The target is a carboxymuconolactone decarboxylase-like domain-containing protein from Pseudomonadota.

Target sequence: MSLLTLHTIATTPEKSKKLLQSSINDFGWIPNQSGYMSESPSLLAAYQRAHDLFIDSSLNEEEKAVVWITTGIENGCNYTIQAHSYIAIHNGVDKKTVKALIEKTDDLSPRLLALREFTREVIYCRGQLKRSAIDLFLSRGFSKQSMLDVVLGVSQKNMSTILNSIAGTEIDDKFKLDEL

Starting minibinder sequence: MSYRERFEELLKRMSPSQAAIFKEFRKQFAKDDSTKENLKEMKEKLKKINADDDDNGLSTEELIKALLMMFSLMRV

Computed backbone of the complex, before any changes:
Amino acid sequence: MSLLTLHTIATTPEKSKKLLQSSINDFGWIPNQSGYMSESPSLLAAYQRAHDLFIDSSLNEEEKAVVWITTGIENGCNYTIQAHSYIAIHNGVDKKTVKALIEKTDDLSPRLLALREFTREVIYCRGQLKRSAIDLFLSRGFSKQSMLDVVLGVSQKNMSTILNSIAGTEIDDKFKLDEL
Amino acid sequence: MSYRERFEELLKRMSPSQAAIFKEFRKQFAKDDSTKENLKEMKEKLKKINADDDDNGLSTEELIKALLMMFSLMRV
């Protein structure tokens, strides 16, 4: 059914074994996305490194959720939307924020609205950004570093959302949300 | 310090009682069960342990922080 193999520790390429083992050590299972991605040890390693650097970026938990979920939405990846909505809610992000992102409403603070719109510009314009979008983003108190940290988060999620589209990745049962 | 290094430092500073509760949560989290119920239960257990505690461990705030940090470490 999938073009790719949903790998386990036993089936994955040798260079991916430690990378997948880290998920088992940390969480007790291998998320479906990671299982598929492990076909390429280089992609999985790059993805995990990008994740680790992004969570250490200038963006706080709520802002990281905006970048992750917005990228999932604009790239049409239900896996990313559900997994990151789950993470955001359990990491203390306001459910109203997550709902506003998913439903594409303006029920967000001016700062988070500017972040969402800047993230969408990065996704759609690929660096050919409107000056007004840049100016609005900076006027809301984000830095030039934050601008590039958004690039990092979008780049991370491009790797996963494209992978999930190729693989047809099903959402893990743990990440399923009944209502939001 | 990195996000993961900060998380690992919190793990190192847990008392044996705190570590036992945290380990049990991670096992239950790995199961295909509702995490919402498990998270609420764990927060209550952590509050109860700290209310009785006279030794060197994490504060309740630090324990809750470690619990929340787990979710950001999920590389999905």

All structures and effects on binding here are estimates from a prediction model, not measurements.

What happens when the binder takes Y3F and D32L? Predicted binding is essentially unchanged, and the starting design remains the parent. In helix 1, F3 still packs against target I55 but lacks the hydroxyl for a hydrogen bond to target E61, suggesting that bond is dispensable. L32 only grazes the target.

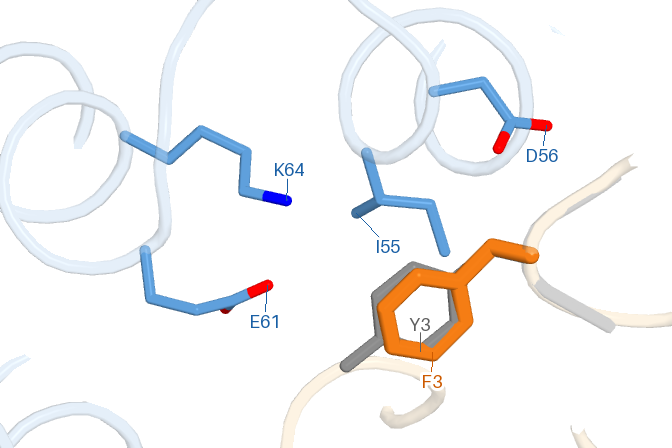
Binder Y3F near target I55, D56 and E61, with the old side chain gray, the new one orange and target residues blue. Only one of the repeated predictions is pictured each time, with dashes for its possible hydrogen bonds; the discussion ignores those that don't recur across predictions.

How do F29W and L73F fare? The mutant is about level by the score and is not kept. In helix 2, the bulkier tryptophan gives up packing against target F27, W29 and K174. In helix 4, F73 gains packing against target D26 and I55, so loss and gain may cancel.

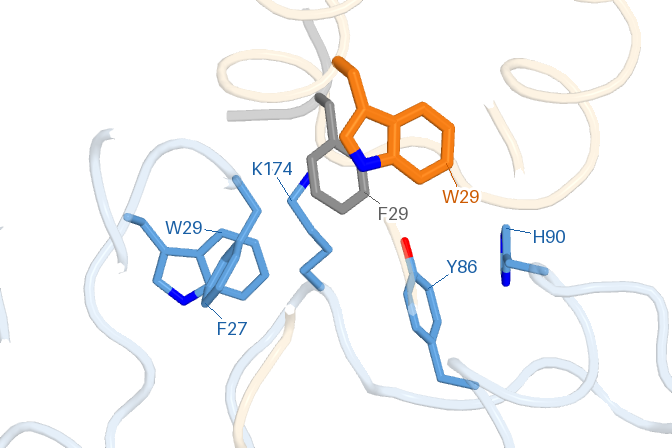
Binder F29W near target F27, W29 and K174.

What about S2D, R26Q and L73Y? The calculation disfavors them. Binder D2 gains a salt bridge to target R49, Q26 keeps a hydrogen bond to the backbone of target D26, and Y73 rests on target F27. However, binder F71 loses its packing with target Y86, and binder Y3 its bond to target E61. The cause is unclear.

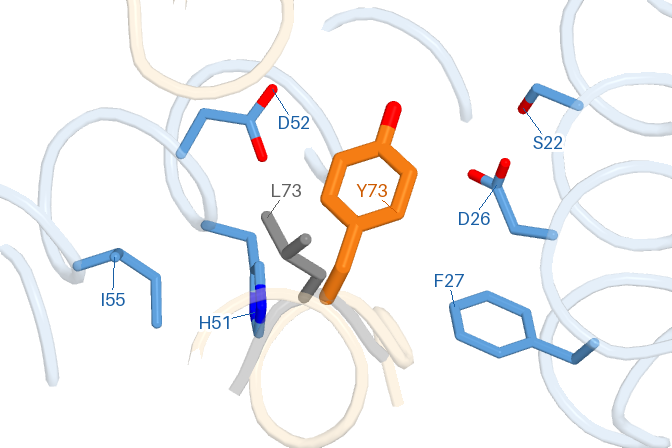
Binder L73Y near target F27, H51 and I55.

Do D32Q, L39F and R75Y make a difference? Predicted binding hardly moves, so the parent stays. In the binder's tail, Y75 trades a salt bridge with target D52 for a hydrogen bond and broader packing, which may compensate. F39 settles against target H90, while Q32 stays peripheral.

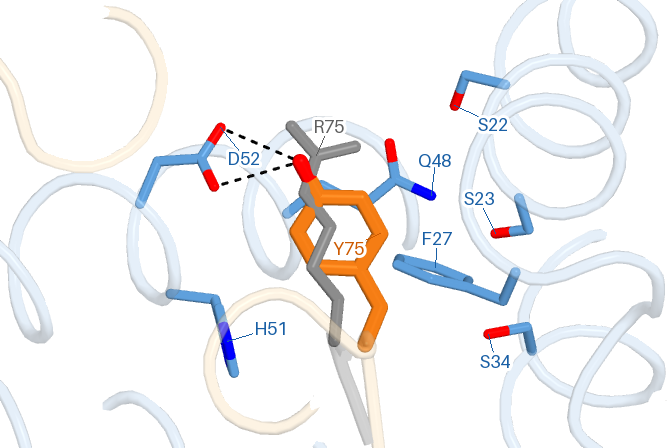
Binder R75Y near target F27, Q48, H51 and D52.

What follows from Y3N, K31Y and D32Y? This mutant is far inferior by the score, and the model cannot place it reliably. Binder positions 31 and 32 had little target contact to lose. Since phenylalanine was tolerated at position 3, losing the ring against target I55 is a plausible cause, though the new tyrosines could also interfere.

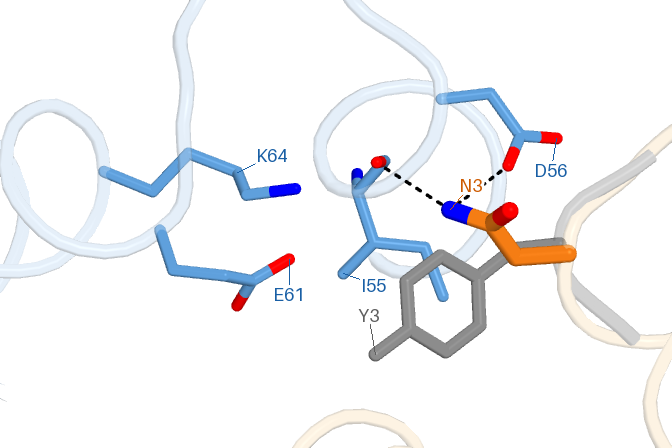
Binder Y3N near target I55, D56 and E61.

And R26H with L73E? Predicted binding is sharply reduced, with no dependable binding arrangement. Histidine may not reach the backbone of target D26 as arginine did. Glutamate puts a charge where leucine brushed target F27, H51 and I55, perhaps an unwelcome one on this largely nonpolar patch.

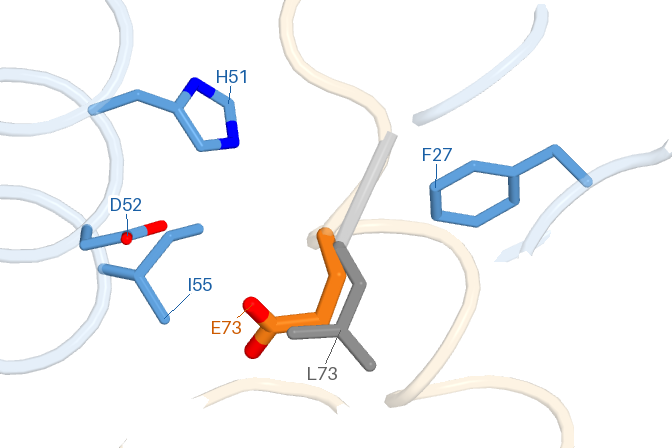
Binder L73E near target F27, H51 and I55.

What comes of T35S and L68Y? The calculation favors this mutant, which becomes the parent. In helix 4, Y68 extends the leucine's packing from target N91 to G92 as well, while loop residue S35 loses the hydrogen bond to target Y86. The wider contact may help, but neither mutation is tested alone.

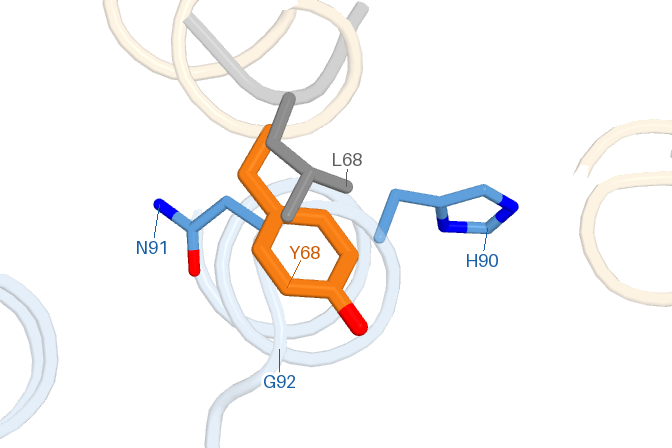
Binder L68Y near target N91 and G92.

How does the new parent respond to S35T, Y68Q and M70F? The mutant is far superior by the score and is carried forward. Binder M70 had no steady target contact, whereas F70 packs against target F27, an aromatic pairing that plausibly drives the gain. Q68 retains contact with target N91, and the restored T35 only brushes the surface. Their separate contributions are unknown.

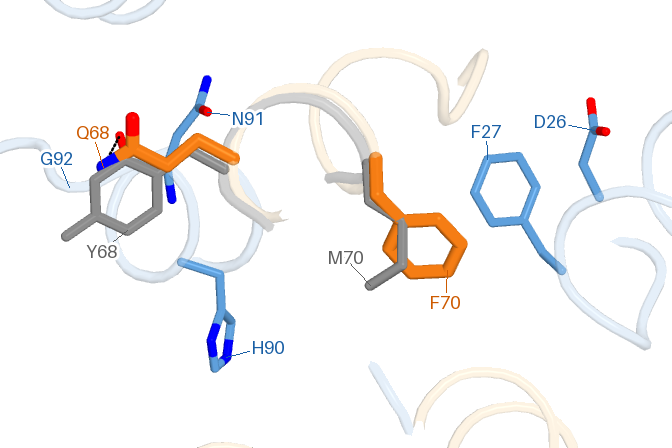
Binder Y68Q and M70F near target F27, N91 and G92.

What do Q18E, S34L and R75P do? Predicted binding is reduced. Binder positions 18 and 34 make no lasting target contact before or after. P75 still lies against target Q48 and H51 but loses arginine's hydrogen bond to Q48 and salt bridge to D52. Proline, unlike the tyrosine tried earlier, offers no hydrogen-bond donor in exchange, which may explain the drop.

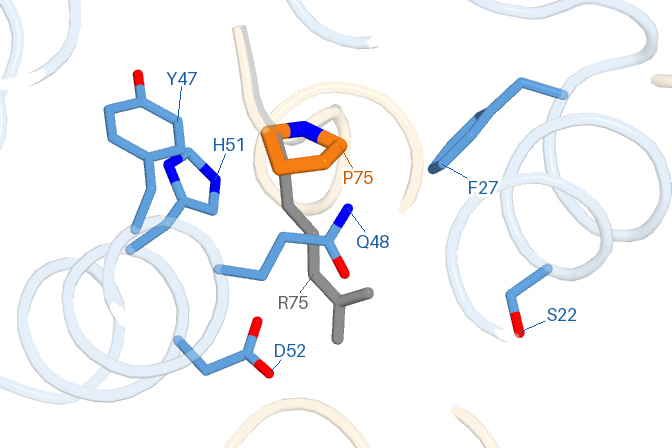
Binder R75P near target Q48, H51 and D52.

Where do D33G, S34L and M74I lead? They are disfavored by the calculation. In the tail, binder M74 reached target F27, W29, I87 and F175, and its backbone bonded to target H51. The shorter, branched isoleucine keeps only F27 and W29. Binder G33 barely meets the target, and L34's new packing on target H90 apparently does not make up the loss.

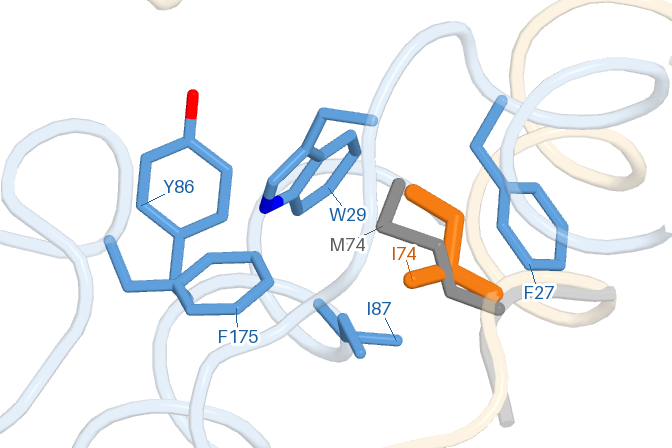
Binder M74I near target F27, W29, I87 and F175.

What is the effect of R26L, F29M and V76A? The mutant is inferior by the score. Binder L26 cannot hydrogen-bond to the backbone of target D26, and M29 leaves target F27 and W29. The terminal A76 still makes backbone hydrogen bonds but loses valine's packing with target P31 and A83. Any of these losses could matter.

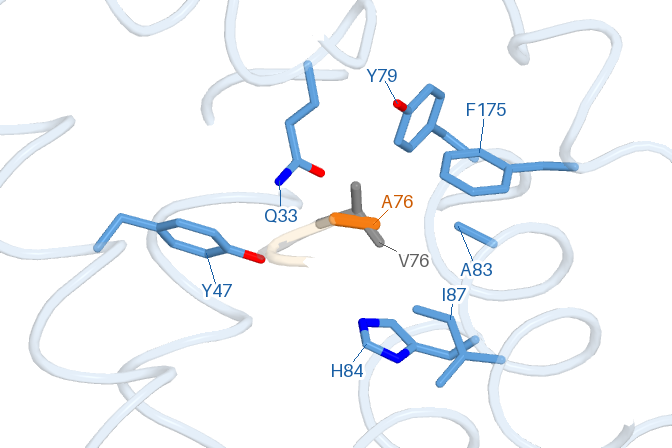
Binder V76A near target Y47, A83 and F175.

What if D33G and M74I come without S34L? Predicted binding is again reduced, so S34L is not needed for the decline. Binder I74 reaches target I87 this time but still misses F175 and the bond to H51, and binder F29 again leaves target F27. Methionine's flexible length probably suits this aromatic cluster better, although G33 remains a possible contributor.

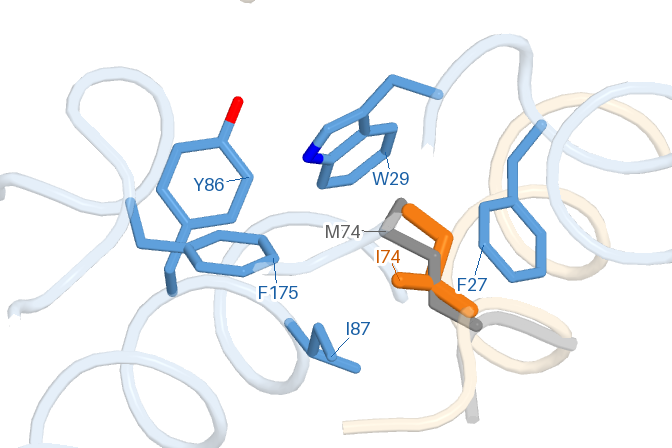
Binder M74I near target F27, W29, Y86, I87 and F175.

How do F29M, L39D and F70N compare with the parent? The calculation strongly disfavors them. Binder positions 29 and 70 both lose their packing on target F27, and position 39, in helix 3, nearly lets go of target H90. Stripping so much nonpolar contact at once is the likely reason.

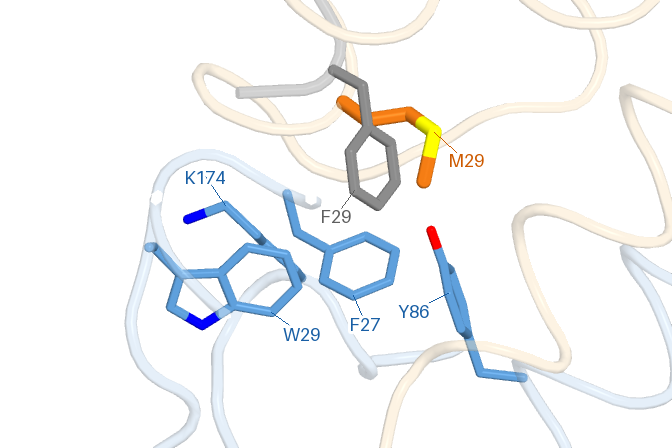
Binder F29M near target F27, W29 and K174.

What about K65L, F70Y and R75E? Predicted binding is greatly reduced. Binder Y70 still packs on target F27, and L65 loses only a glancing contact with target E61. E75 keeps the hydrogen bond to target Q48 but sets a negative charge beside target D52, so repulsion in place of a salt bridge is the leading suspect.

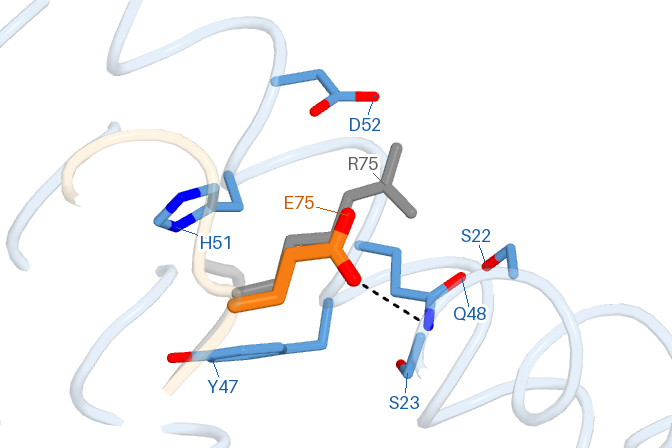
Binder R75E near target Q48, H51 and D52.

What results from F71E, L73I and V76A? The mutant is far inferior by the score, and its position on the target is uncertain. Glutamate replaces the binder ring that lay against target Y86 and H90, and alanine trims the terminal side chain. Both could be costly, while L73I alters a marginal contact.

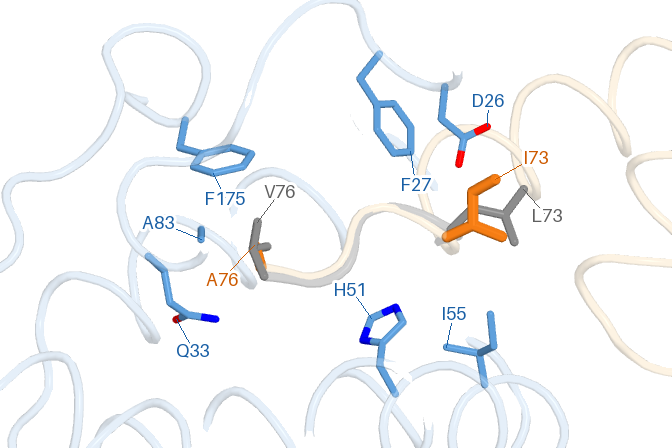
Binder V76A and L73I near target F27, I55, A83 and F175.

What happens with D32K, D33G and K36L? Predicted binding is improved, and the mutations are kept. In helix 3, L36 exchanges a salt bridge with target E179 for nonpolar packing on target I89. Binder K32 makes no steady contact, but the backbone of binder S34 gains hydrogen bonds to target Y86 and H90, perhaps because glycine lets the loop adjust. Since G33 appears here too, M74I looks the likelier cause of the earlier declines.

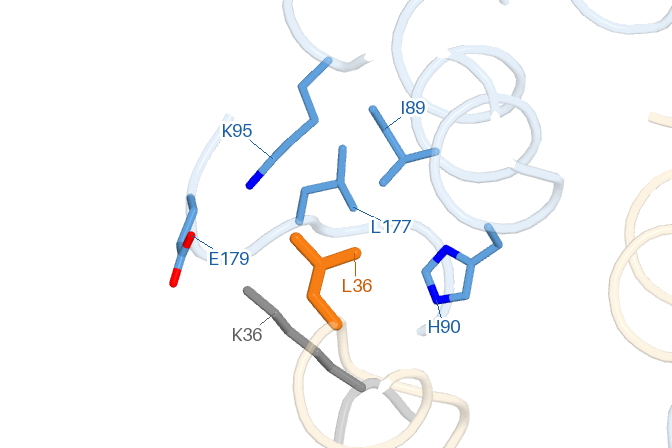
Binder K36L near target I89 and E179.

This mutant is the best overall, far superior to the start by the score. It carries D32K, D33G, K36L, L68Q and M70F.

Final sequence: MSYRERFEELLKRMSPSQAAIFKEFRKQFAKKGSTLENLKEMKEKLKKINADDDDNGLSTEELIKALQMFFSLMRV

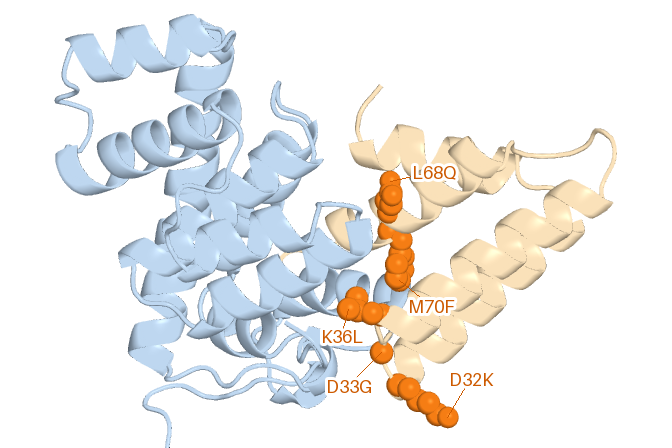
The final complex, with the target pale blue, the binder pale orange and side chains that differ from the start as orange spheres.

Although no mutation is tested alone, the predictions favor nonpolar packing around target F27, supplied by phenylalanines at binder positions 29 and 70 and a flexible methionine at 74. They also favor binder F71, L39 and L36 along target Y86, H90 and I89, an aromatic ring at binder position 3 against target I55, and valine at 76 against target P31 and F175. Binder position 75 does best with arginine or tyrosine facing target D52, and the leading designs keep binder R26 bonded to the backbone of target D26. The predictions argue against acidic residues at binder positions 39, 71, 73 and 75, proline at 75, isoleucine at 74, and smaller replacements for the aromatic rings.